Q: The target is a bacterial VapC family toxin from a type II toxin-antitoxin system: MSLGLLLESHAALWRIAAPDRLSGPARRALAEPRTRLHVSVVTAWELEMKAARGKLPLPPTLWGRMVEAGITFLPVSMAHALLAARLPLHHRDPIDRMIVAQAMTEGLTLVTKDPAAVAYGLPVLW

The starting binder is a nanobody, numbered sequentially along its chain: QVQLQESGGGLVEAGGSLRLSCLGSGLSSNFYNVGWFRQAPGKEREFVASIMMKNDRTNYADSVKGRFTISRDNAKNTVYLQMSSLKPEDTAVYYCAGYTKAAQLVWGQGTQVTVSS

Modelled complex:
Amino acid sequence: MSLGLLLESHAALWRIAAPDRLSGPARRALAEPRTRLHVSVVTAWELEMKAARGKLPLPPTLWGRMVEAGITFLPVSMAHALLAARLPLHHRDPIDRMIVAQAMTEGLTLVTKDPAAVAYGLPVLW
Amino acid sequence: QVQLQESGGGLVEAGGSLRLSCLGSGLSSNFYNVGWFRQAPGKEREFVASIMMKNDRTNYADSVKGRFTISRDNAKNTVYLQMSSLKPEDTAVYYCAGYTKAAQLVWGQGTQVTVSS
């Protein structure tokens, strides 16, 4: 099975809007043609809520550009929800815990700058 | 009830090697991941290494990369931590732990590793 990545919300936005803010290893992995790229639907919810509140300028083409970049949007399952609800609190918001739970359940490597994700025992790329 | 049991700890000279084992019934069928954590006296428990049971993807703390290798043997229901080039700062109680598919965090009881100079 080829490498599967789940991009945390900042990494997903940077992949499209500010790729120079990604680490070298993250950029290389995201550019690899066989790598399966995922973004959670909860990232879309988070970013669109911030945009609706005037807290984040969001390019109107963002989601289309993610599809063009080969990104598949990962829906939330019951397994994701139940695991996310029971994860230890490492002072992370619920969206971050959902993304961790999805990576764990789906066997994906999490692309994130946040070292706290390592505490959950996930493969992490940055 | 799913349980994890560590073994293989002991006293070893700096530069030496040990292999830790984590035994658990149905590891691949009951767990999303299994990993190793360690706690030195007066310090917080820290992540060491993990393996995803679905696809064998691994992750390592920076302090152990290149020296430790996590692996598993499905036939023996065991996850291993091969430790080499051991240093006195690797001295700790080592725990295996994992998240089950019932969304529970399960811990073993721990095994002592002591690295002498």

All structures and binding changes here are computed, and none is confirmed by measurement.

What does the binder mutation N55->R do?

A: It is expected to hurt badly. N55, in CDR2, hydrogen-bonds to the backbone of target G107, and with arginine the binder has no reliable placement. The longer, charged side chain probably cannot reproduce that close contact.

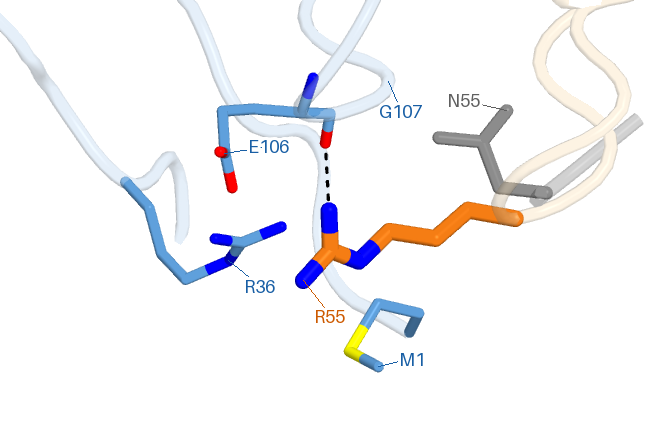
Binder N55->R, with the old side chain gray, the new one orange, and target M1, R36, E106 and G107 blue. Here and below, any dashes link polar atoms that lie close in one sampled model; the text follows the consensus of the predictions, so the two can differ.

Q: What about Y32->F in CDR1?

A: Predicted affinity is far lower than for the starting design. Y32 rests against target L83, M104 and T105, while the variant yields no trustworthy complex. Only the hydroxyl is removed, which suggests it matters, though the contacts do not show why.

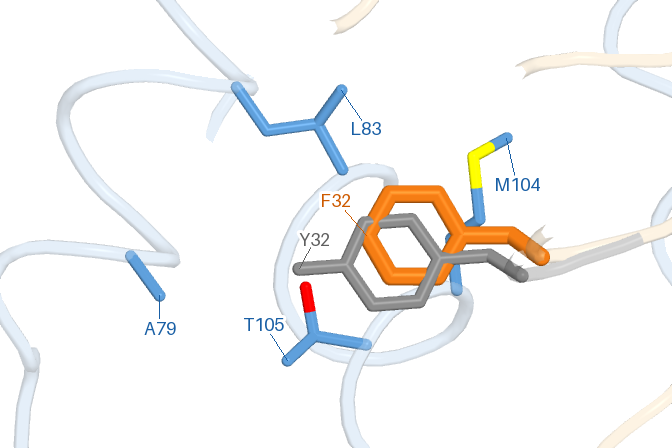
Binder Y32->F beside target L83, M104 and T105.

Q: And S50->I in CDR2?

A: It comes out far behind in the prediction. S50 touches target G121 and hydrogen-bonds to its backbone. Isoleucine cannot make that bond and may crowd the site, but its placement is uncertain.

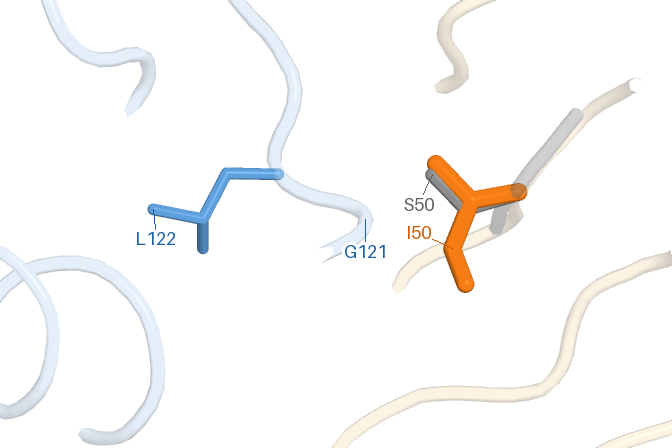
Binder S50->I near target G121 and L122.

Q: How does S50->W compare with the starting design?

A: It is predicted to bind much more weakly, with no dependable binding arrangement. Tryptophan also lacks serine's hydroxyl, and its rings are probably too bulky so near the target's backbone.

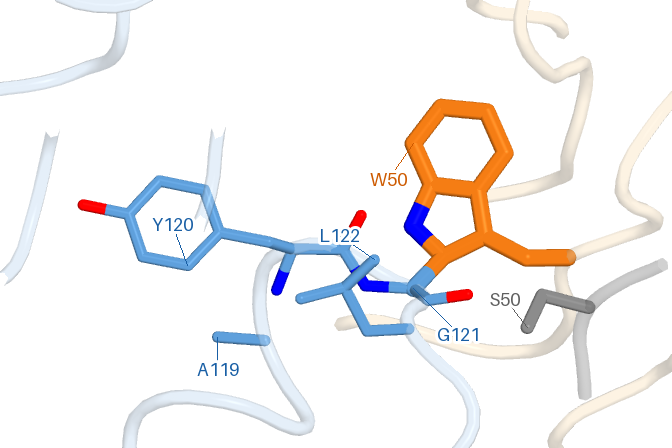
Binder S50->W with target A119, Y120, G121 and L122.

Q: What happens with M52->Y, also in CDR2?

A: This mutation is expected to enhance affinity, and the variant becomes the incumbent, the design to build on. Methionine lies against target M104, L122 and P123. Tyrosine keeps those contacts, adds G107 and L108, and hydrogen-bonds to the backbones of target A103 and L108. A ring with a polar tip seems to suit a greasy patch edged by exposed backbone. Elsewhere, binder N33 loses its bond to target Y120, and binder N59 its packing against target L122.

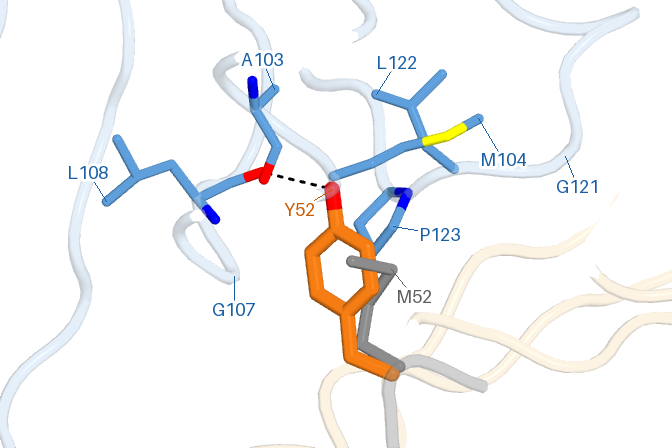
Binder M52->Y among target A103, M104, G107, L108, L122 and P123.

Q: With Y52 in place, what does S50->P do?

A: Predicted affinity is much lower than the incumbent's, and no convincing complex emerges. Proline may distort the strand, and like isoleucine and tryptophan it removes the hydroxyl that bonds to target G121.

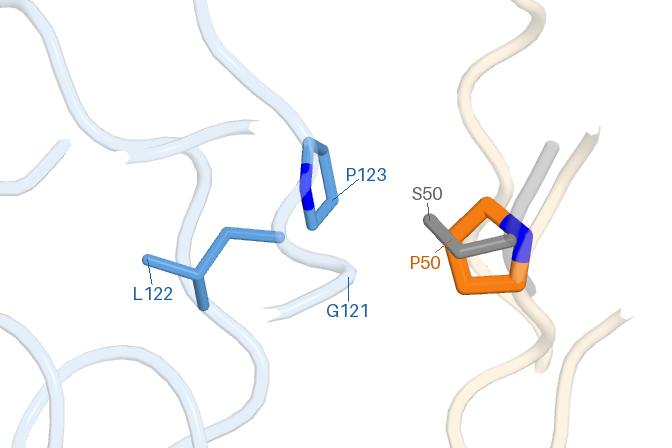
Binder S50->P alongside target G121, L122 and P123.

Q: How does N59->Y in CDR2 fare?

A: It comes out ahead in the prediction and joins Y52 in the incumbent. Asparagine hydrogen-bonds to the backbone of target L122 and touches P123. Tyrosine gives up that bond but spreads across target V118, L122, P123 and V124. Covering this hydrophobic stretch appears to be worth more than the polar contact.

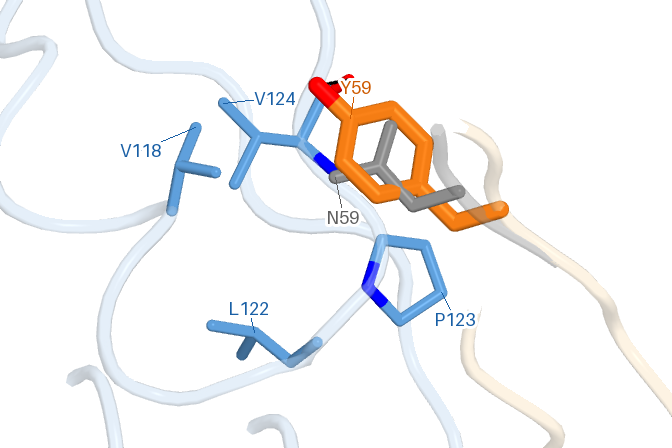
Binder N59->Y with target V118, L122, P123 and V124.

Q: What about A103->E in the binder's CDR3?

A: That is expected to reduce affinity sharply. The alanine sits against target L83 and R86. Glutamate might look like a partner for the arginine, yet the variant cannot be placed with confidence. A larger, charged group may fit poorly beside the leucine.

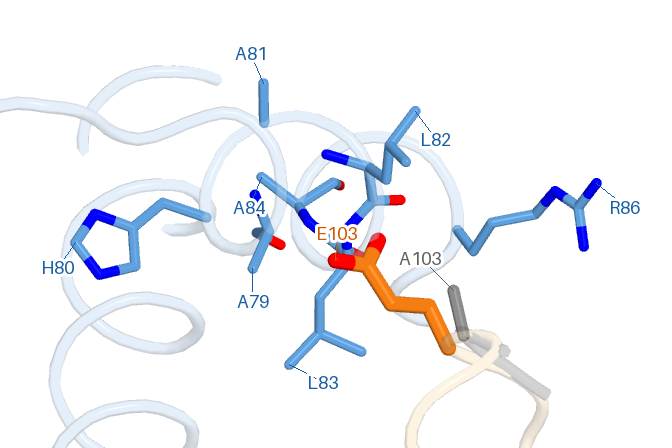
Binder A103->E, laid onto the earlier design's pose, near target L82, L83 and R86.

Q: And N33->L in CDR1?

A: The variant is predicted to bind more tightly, so L33 is carried forward with Y52 and Y59. Asparagine's hydrogen bond to the backbone of target G121 gives way to leucine's contacts with M104 and L122, two nonpolar side chains that plausibly suit it. The gain comes even though binder Y52 loses touch with target L122, and binder Y99 with target L83.

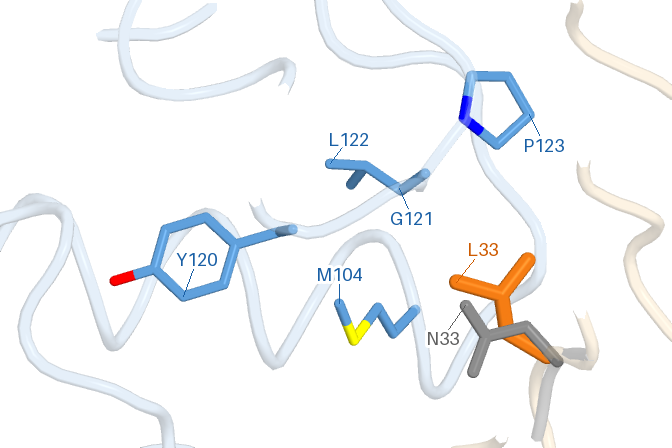
Binder N33->L beside target M104, G121 and L122.

Q: Does A102->E in CDR3 change anything?

A: Predicted affinity is about the same, so the incumbent keeps alanine. Either residue hydrogen-bonds to target R86 through the binder's backbone, which may explain why the side chain makes so little difference.

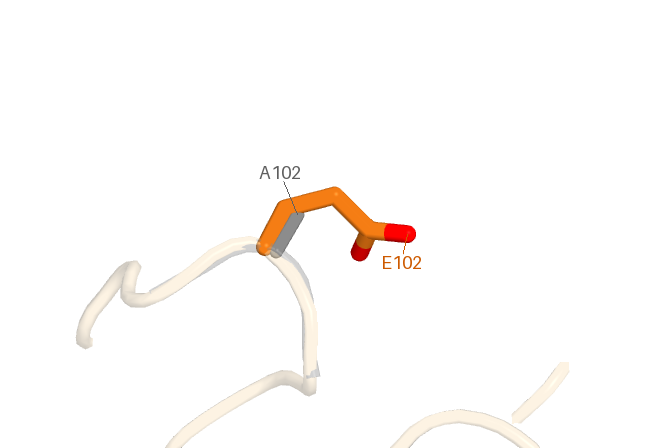
Binder A102->E, with no target residue close enough to be drawn.

Q: What does Y52->R do?

A: It is expected to hurt severely. Tyrosine bonds to the backbones of target A103 and L108 while resting on M104, G107, L108 and P123. With arginine, the binding arrangement is unresolved. Although it can donate hydrogen bonds, its flexible, charged side chain is probably a poor substitute for the ring on this largely nonpolar surface.

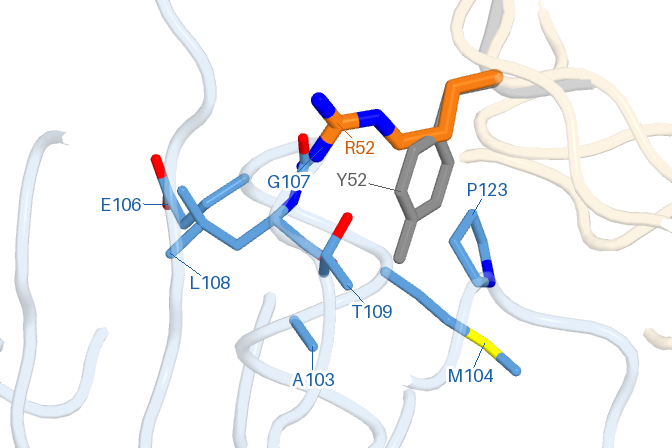
Binder Y52->R, laid onto the earlier design's pose, among target A103, M104, G107, L108 and P123.

Q: How about A103->V on the binder?

A: It comes out behind the incumbent in the prediction. Valine meets target L82, L83 and R86, just as alanine now does, but binder Y32 loses contact with target M104. Taken with the glutamate variant, this suggests that extra bulk here disturbs the fit.

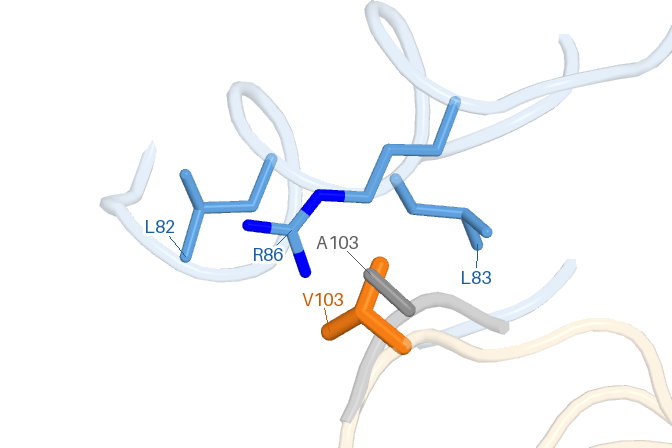
Binder A103->V against target L82, L83 and R86.

Q: What is the outcome for Y32->D?

A: The variant is predicted to bind far more weakly, and its position on the target is unclear. Short, charged aspartate presumably cannot replace the ring lying on target L83, M104 and T105. Since phenylalanine also fares badly, both ring and hydroxyl may count.

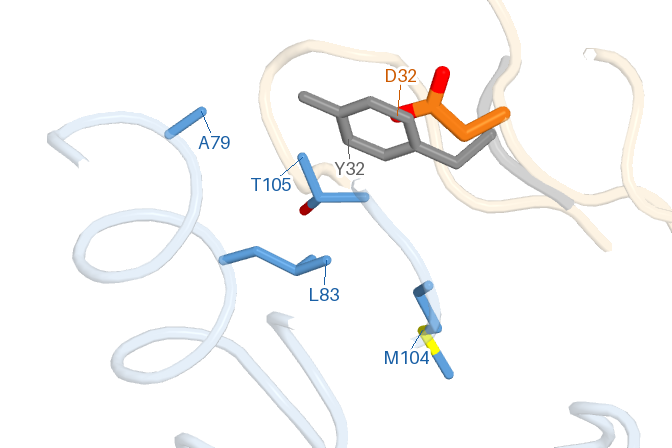
Binder Y32->D, laid onto the earlier design's pose, by target L83, M104 and T105.

Q: And N55->Y?

A: This mutation is expected to reduce affinity. Tyrosine touches target M1 and G107 but lacks asparagine's hydrogen bond to the G107 backbone. The incumbent's salt bridge between binder K54 and target E106 also disappears. As with arginine, a large side chain seems a poor trade for a compact polar one.

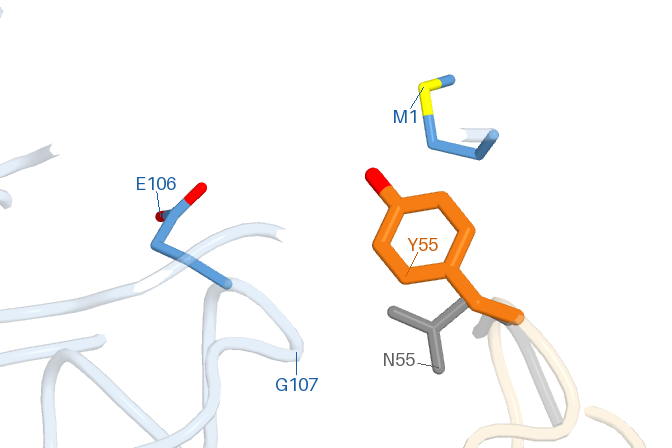
Binder N55->Y near target M1, E106 and G107.

Q: What happens with Y59->L?

A: Predicted affinity is lower, so tyrosine stays. In the incumbent it covers target L122, P123 and V124, whereas leucine reaches only P123 and V124. Binder K54 again loses its salt bridge to target E106. Being hydrophobic is apparently not enough here, and the ring's reach may matter.

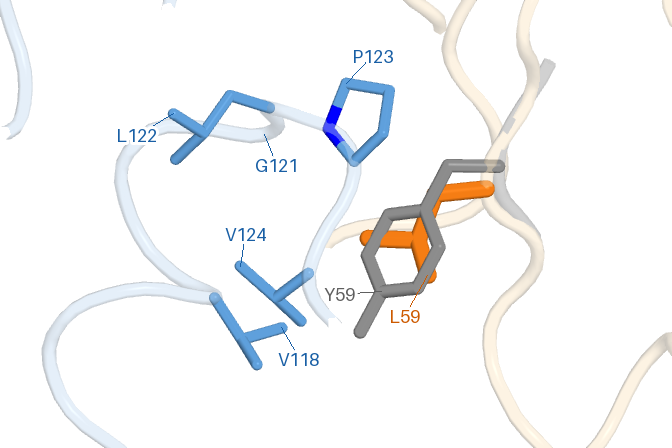
Binder Y59->L with target V118, L122, P123 and V124.

Q: Which design is best overall?

A: The one carrying N33->L, M52->Y and N59->Y comes out far ahead of the start in the prediction, with a confidently modelled interface. Its sequence is: QVQLQESGGGLVEAGGSLRLSCLGSGLSSNFYLVGWFRQAPGKEREFVASIYMKNDRTYYADSVKGRFTISRDNAKNTVYLQMSSLKPEDTAVYYCAGYTKAAQLVWGQGTQVTVSS

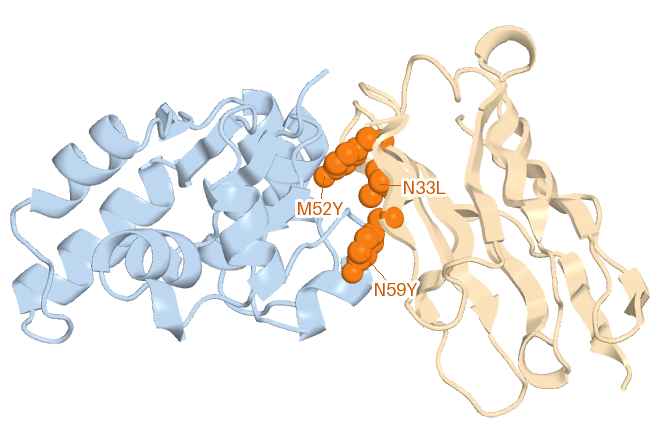
The whole final complex, with the target pale blue, the binder pale orange, and the changed side chains L33, Y52 and Y59 as orange spheres.

Q: What does this target want from a binder?

A: The predictions favor broad nonpolar coverage of target M104 and L122 to V124, together with hydrogen bonds to nearby backbone. On the binder, that means leucine at 33, a wide ring such as tyrosine at 59, and tyrosine at 52, which supplies both packing and hydrogen bonds.

They also favor keeping the binder's small polar S50 and N55 for the backbones of target G121 and G107, its Y32 against target L83, M104 and T105, and a small alanine at binder position 103. Binder F47, K54, R57, Y99 and L105 make contacts too, but no variant tests them. Binder position 102 bonds through its backbone and tolerates glutamate.

The changes to avoid in the binder, by these predictions, are bulk or proline at 50, large side chains at 55, valine or glutamate at 103, arginine at 52, leucine in place of the ring at 59, and replacing Y32, even with phenylalanine.